Q: The target is the RusA family crossover junction endodeoxyribonuclease from Faecalibaculum rodentium.

Target sequence: MKKTKSANGLIEFTIPGKPPRATGQMRKAVRTARGVRFYDPPHVAAARKTLLEGVKVHAPEAPLEGPVKLSCTWAFEAQRKKDCGTWKVTRPDTDNMQKLLKDVMTLAGFWKDDAQVAMETCRKVWTDEPGIAISVELLN

Starting binder: SRERVKRKFLKWKRYLERKYNEHMAIAAATNDAFERFHNKFVAGIYARLLRKAKEAYAKYLAENQ

Structure prediction before any mutation:
């Protein structure tokens, strides 16, 4: 089965691979006298595509209806072994990380509108094997 | 020296075992699904590091008989 079925409105999974590091800062709009310029560098676009492929295999058969709790642990590769398992307190910022993930999960069919995410938790940790642990829970 | 390498290994091993046990204990005690999922995920980090440390020390012993 490529798609995970919801059990009591709970979907849990881990996707492997380096999380994007420069997502939010690369998407900032710049207003000029001639208009707004938006630009996604190729490495950000590639990271977004990889993230989408990672989450879409876990999307429910139909988009979740109703309020959602989205909880995530983002694990970034540490330079030092002693930092593994501890909190990462450097960039990227959690709000930028979660914005990208919610956009991607919307495209993957987890929900119709990410406004449905009424509760959200994001934790950032160091690891030896990078990846993202994701939990989606209906709040009925 | 061999003694210094052994002491550093044992200190690291004890630390990793403690961290693993801490996160597994939290996971076992919580009623929250994501707290359980998160803590098992972090415990897995420490378990992998522990396996790698044991393998590295065993290799050191084989190469420095």
């Amino acid at each position: 089965m490529k798609k995970t079925k919801s059990a009591n409105g709970l979907i849990e999974f881990t996707i492997p691979g380096k999380p994007p590091r420069a997502t939010g800062q690369m998407r900032k709009a710049v207003r000029t006298a001639r208009g707004v310029r938006f630009y996604d560098p190729p490495h950000v676009a590639a990271a977004r595509k990889t993230l989408l492929e990672g989450v879409k295999v876990h999307a429910p058969e139909a988009p979740l209806e109703g309020p959602v709790k989205l909880s995530c642990t983002w694990a970034f590769e540490a330079q030092r072994k002693k930092d593994c398992g501890t909190w990462k307190v450097t960039r990227p910022d959690t709000d930028n990380m979660q914005k990208l993930l919610k956009d991607v999960m919307t495209l993957a069919g987890f929900w119709k509108d990410d406004a449905q995410v009424a509760m959200e938790t994001c934790r950032k940790v160091w690891t030896d094997e990078p990846g993202i642990a994701i939990s989606v829970e209906l709040l009925n | 020296s061999r003694e210094r390498v052994k002491r550093k290994f044992l200190k690291w091993k004890r630390y990793l075992e403690r961290k693993y046990n801490e996160h597994m204990a939290i996971a076992a005690a919580t009623n929250d699904a994501f707290e359980r999922f998160h803590n098992k995920f972090v415990a897995g980090i420490y378990a992998r590091l522990l396996r790698k440390a044991k393998e590295a020390y065993a290799k050191y012993l084989a190469e420095n008989q």

All structures and binding effects here are computed, not measured, and may be mistaken.

What does Y15K+F41H+R48K do to the starting binder?

A: Predicted binding is much weaker, with no reliable placement on the target. In the binder's second helix, F41 packs against target T14, T73, A75 and A133, while R48 hydrogen-bonds to T127 and pairs with acidic D128 and E129. Histidine is more polar than phenylalanine, and lysine offers fewer hydrogen bonds than arginine, so either could matter. Y15, in the first helix, only grazes target K82.

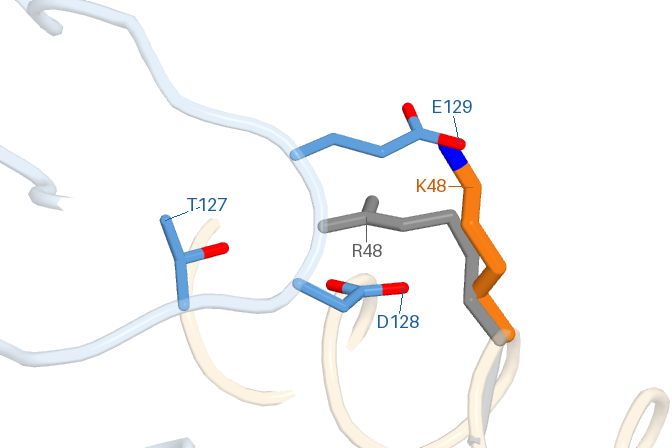
R48K overlaid on the earlier pose near target T127, D128 and E129, with the old side chain gray, the new one orange and target residues blue. Dashes in these pictures mark polar contacts in a single prediction; the discussion ignores those that don't recur across predictions.

Q: What about A33I+F34H+R48H?

A: It scores far below the start, and its position is uncertain. Binder F34 lies against target S71, C72, R123 and S135, while A33 only brushes L10 and E12. Histidine at 48, short and mostly neutral, probably cannot replace arginine's salt bridges, though the other changes may contribute.

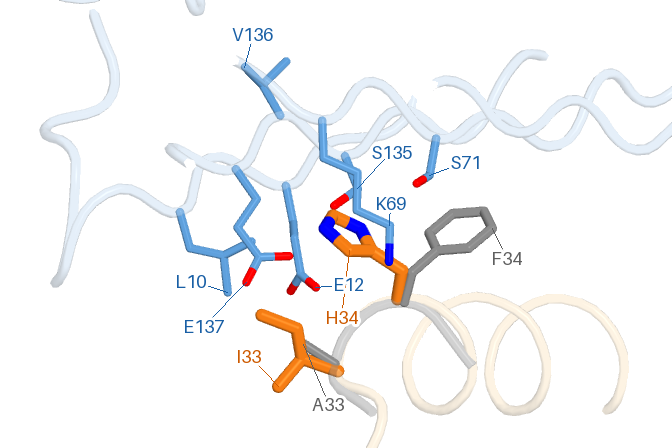
F34H and A33I overlaid on the earlier pose near target L10, E12, S71 and S135.

Q: And Y46L+K52R?

A: This is expected to hurt badly, and no dependable complex emerges. Binder Y46 packs against the target loop at C84 and G85 and hydrogen-bonds to the C84 backbone, a bond leucine's side chain cannot make. Arginine could in principle keep K52's salt bridge to target D128, so I suspect Y46L more.

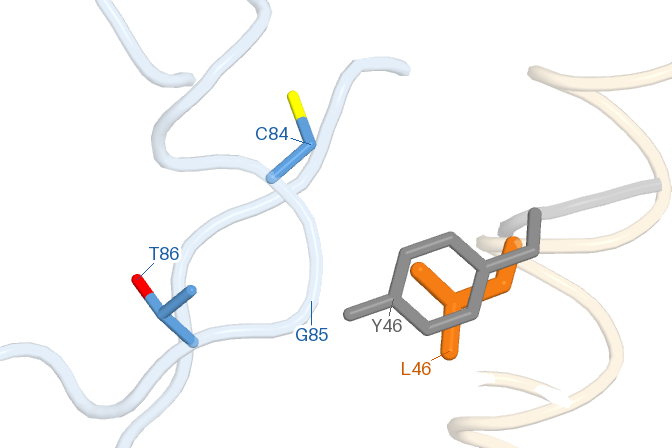
Y46L beside target C84, G85 and T86.

Q: How does F34W+F37H+V42F fare?

A: It is predicted to be highly damaging, with no trustworthy pose. Binder F37 covers target strand residues E12, F13, A133 and I134, which may suit histidine poorly. Extra bulk could also cause crowding at 34, or at 42, where valine just reaches target G85.

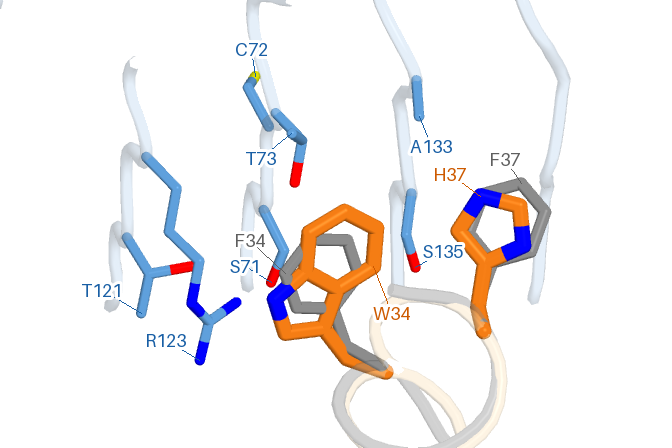
F34W and F37H near target S71, R123, A133 and S135.

Q: What happens with F37Y+Y46S?

A: Predicted binding is far weaker, and the placement is unresolved. Tyrosine adds a hydroxyl to the binder ring resting on target F13 and I134, while serine removes the ring lying on C84 and G85. Either might explain the drop.

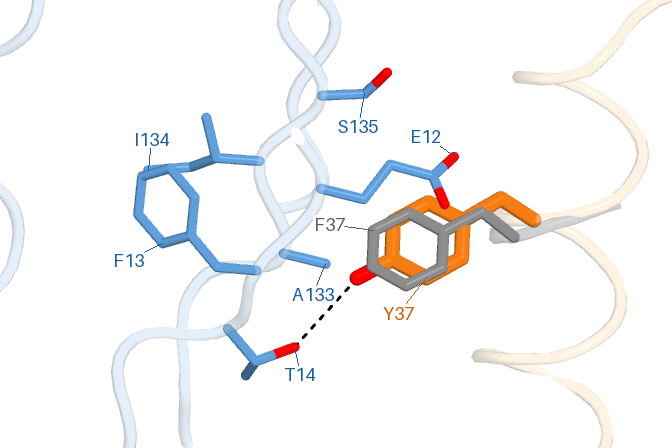
F37Y beside target E12, F13, A133 and I134.

Q: And E35P+R48W+L49E?

A: The trial is expected to hurt greatly and gives no credible arrangement. It removes the binder's salt bridges from E35 to target R123 and from R48 to D128 and E129. Proline may also distort the helix, and glutamate brings negative charge where L49 packs against target C84 and the already acidic D128.

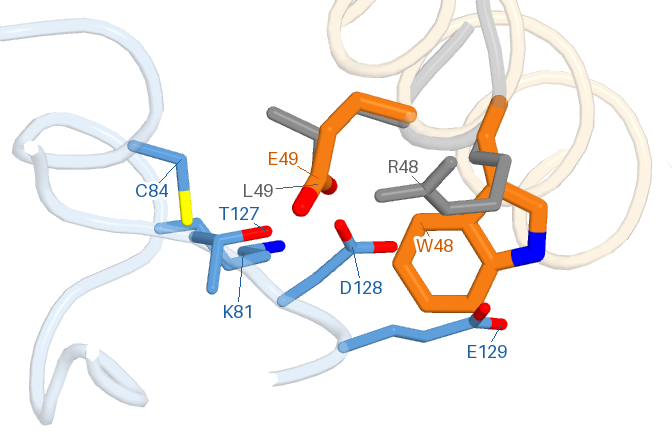
R48W and L49E overlaid on the earlier pose near target C84, D128 and E129.

Q: What does Y15F+H38M+F41I do?

A: It scores below the start, and the binder sits differently. H38's hydrogen bond to target T73 and packing on R123 give way to M38 touching A133. I41 meets V125 instead of F41's patch, and F15 makes no lasting contact. Rings at 38 and 41 may help set the orientation.

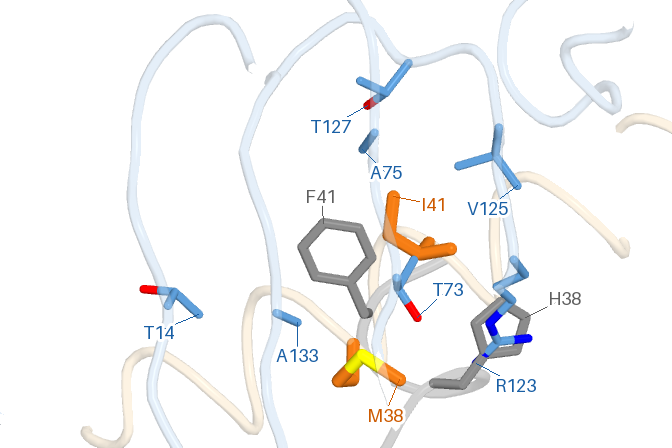
F41I and H38M near target T73, R123, V125 and A133.

Q: What about F34Y+H38F?

A: The pair is predicted to be helpful and becomes the current lead. Binder Y34 keeps the old packing and adds hydrogen bonds to target T73 and the C72 backbone. F38 gives up histidine's bond to T73 but extends its packing to W87 and V125. These gains plausibly outweigh that loss and binder F41's lost contact with target T14.

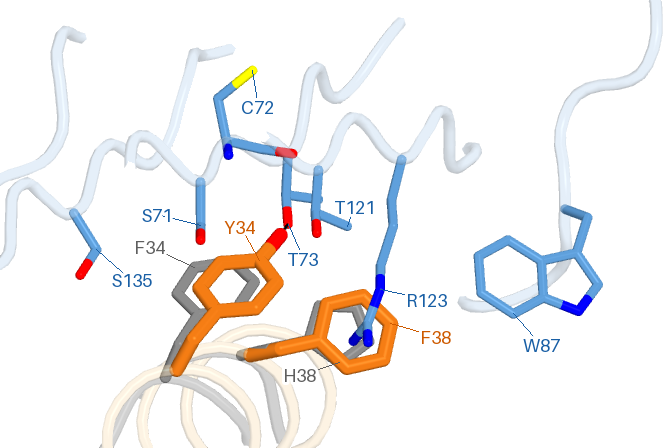
F34Y and H38F near target C72, T73, W87 and R123.

Q: On that lead, what does D32E+K52S do?

A: Predicted binding is stronger, so both changes carry forward. Yet two salt bridges go: E32, in the binder's loop, only skims D32's partner, target K69, and S52 leaves D128 and grazes K81. Binder Y34 gains K69 but loses packing on C72 and R123 and its bond to T73. The contacts don't explain the improvement.

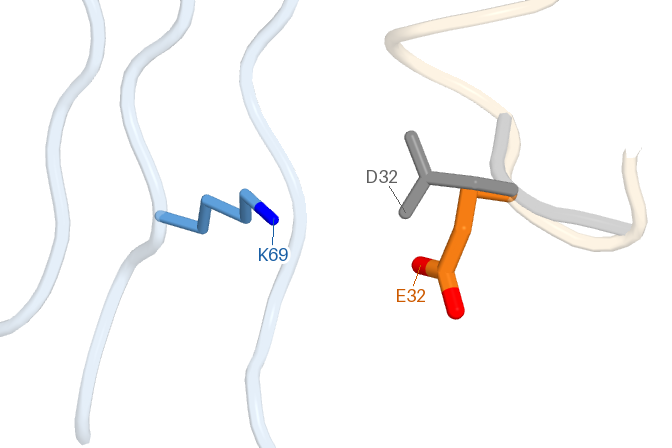
D32E beside target K69.

Q: And Y46Q+L49V?

A: It scores far below the current lead, without a reliable pose. Glutamine can hydrogen-bond but lacks the flat ring that binder Y46 lays on target C84 and G85. Valine shortens the side chain touching C84 and D128. This trial cannot separate the two effects.

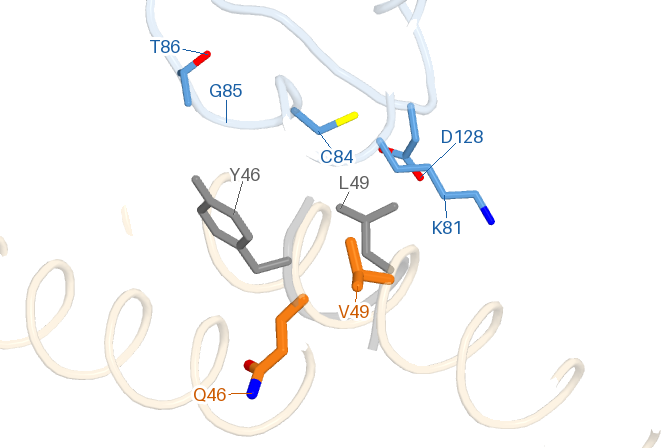
Y46Q and L49V overlaid on the earlier pose near target C84, G85 and D128.

Q: How does F37I+F38L do?

A: It is predicted to be very harmful, leaving the binding position in doubt. Binder F37 spans target E12, F13 and A133 to S135, and F38 lies on T73, W87 and R123. Both replacements are hydrophobic, so ring size and shape probably matter too.

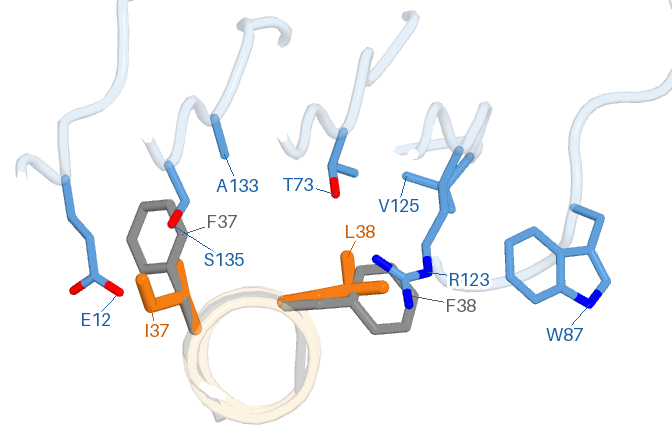
F37I and F38L overlaid on the earlier pose near target E12, T73, W87 and A133.

Q: What about R48N+L49I?

A: Predicted binding is much weaker. Binder N48 hydrogen-bonds to target E129 but loses both of arginine's salt bridges, and I49 keeps C84 while losing D128. A neutral hydrogen bond seems a poor substitute for charge pairing at this acidic loop.

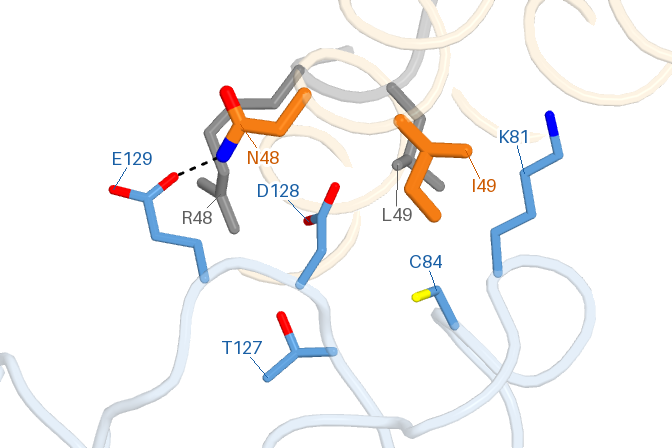
R48N and L49I near target C84, D128 and E129.

Q: And W12Y+F37Q+A58R?

A: The trial is predicted to be severely damaging. In the binder's first helix, W12 packs against target K81 and K82, whereas Y12 hardly reaches K81. Q37 only skims the patch F37 covers, and neither residue at 58 makes lasting contact. Binder Y34 and L49 gain some packing while F41 and Y46 lose some. Losing two large contact surfaces is the likely cause.

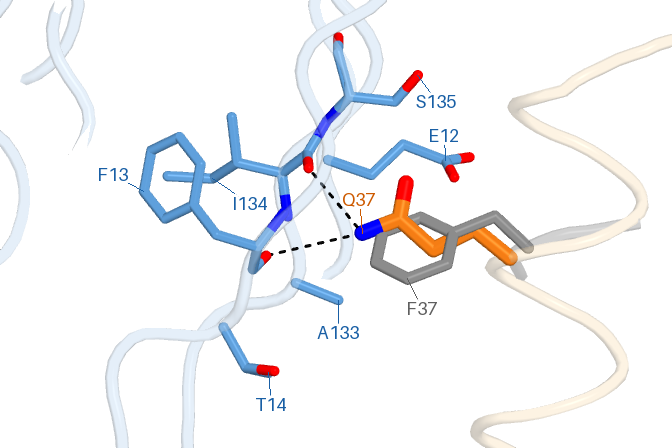
F37Q near target E12, F13, A133 and I134.

Q: What does E35Q+R48K do?

A: It is expected to hurt a great deal, and no convincing complex forms. Glutamine removes the binder charge that pairs with target R123. Lysine stays positive but lacks arginine's broad tip for engaging D128 and E129 together. Either could be responsible.

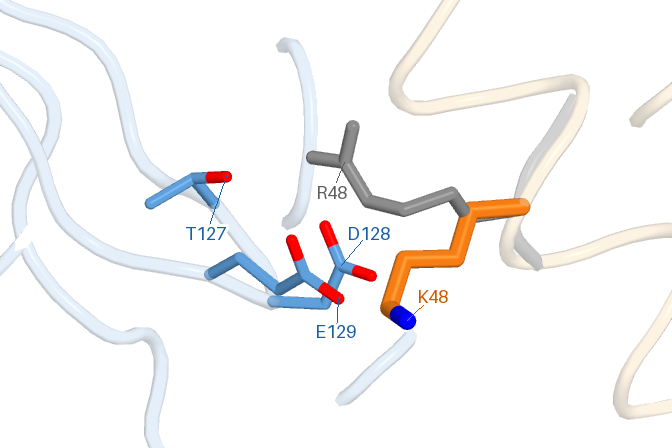
R48K overlaid on the earlier pose near target T127, D128 and E129.

Q: How about W12Y+Y60F?

A: It scores far below the current lead. Binder Y12 again just brushes target K81, and position 60 has no steady contact before or after. That suggests tryptophan's larger ring is needed against K81 and K82, although Y60F could affect the binder's own fold.

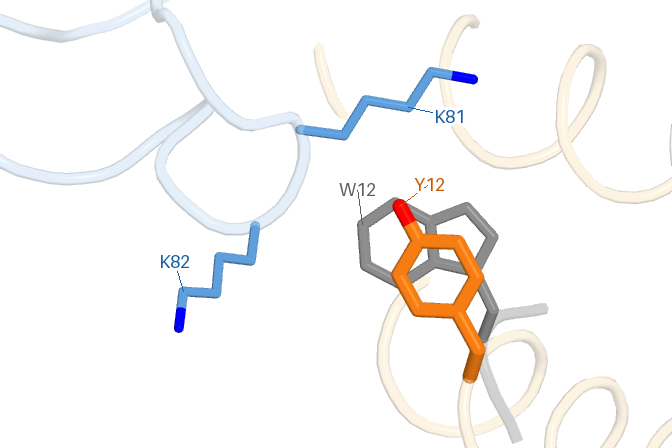
W12Y beside target K81 and K82.

Q: And Y34N+V42M+L49V?

A: This is predicted to be advantageous and becomes the current lead. Binder N34 keeps tyrosine's packing on target K69 and S71 and hydrogen-bonds to both. The longer M42 packs against G85 and V125, and V49 retains C84 and D128. Those additions may outweigh binder F38's loss of target W87 and Y46's loss of C84. Since L49V appears here too, Y46Q looks the likelier problem in their earlier pairing.

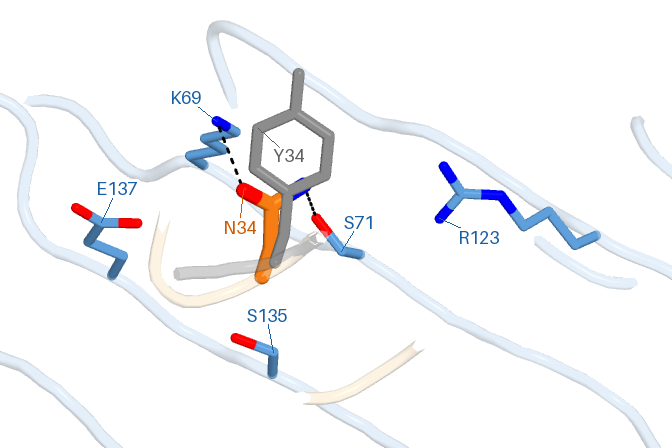
Y34N near target K69, S71 and R123.

Q: Which design is best overall?

A: The current lead, carrying D32E+F34N+H38F+V42M+L49V+K52S. It scores far above the start, with a confidently predicted interface.

Final binder: SRERVKRKFLKWKRYLERKYNEHMAIAAATNEANERFFNKFMAGIYARVLRSAKEAYAKYLAENQ

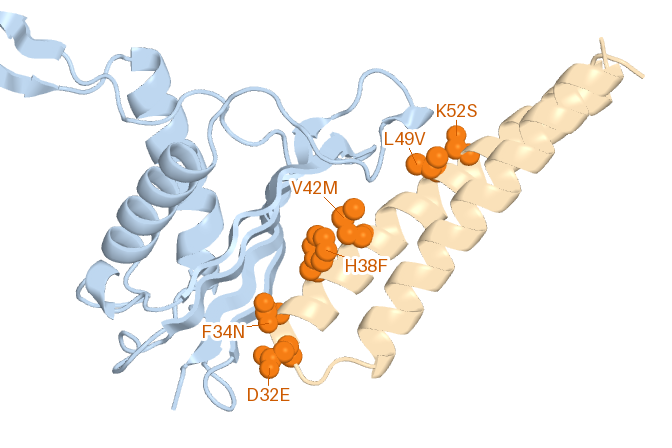
The final complex, with the target pale blue, the binder pale orange and side chains that differ from the start as orange spheres.

Q: What does this target want from a binder?

A: The predictions favor phenylalanines at binder positions 37, 38 and 41, covering the target's strands around F13, T73, R123 and A133. They favor tryptophan at 12 against target K81 and K82, and tyrosine at 46, which now packs on G85 and hydrogen-bonds to its backbone. Binder M42, I45 and V49 add hydrophobic packing near target C84, G85 and V125.

Around that core, they favor arginine at binder position 48 for target D128 and E129, glutamate at 35 for R123, and a hydrogen-bonding residue such as asparagine at 34 for K69 and S71. Binder E32 pairs with target K69 in the final model, though it lies near the like-charged E137. The salt bridge from binder position 52 appears dispensable.

The predictions disfavor replacing the binder's W12, E35, F37, F41, Y46 or R48, even with similar side chains. Every trial combines changes, so the case for each single position remains an inference.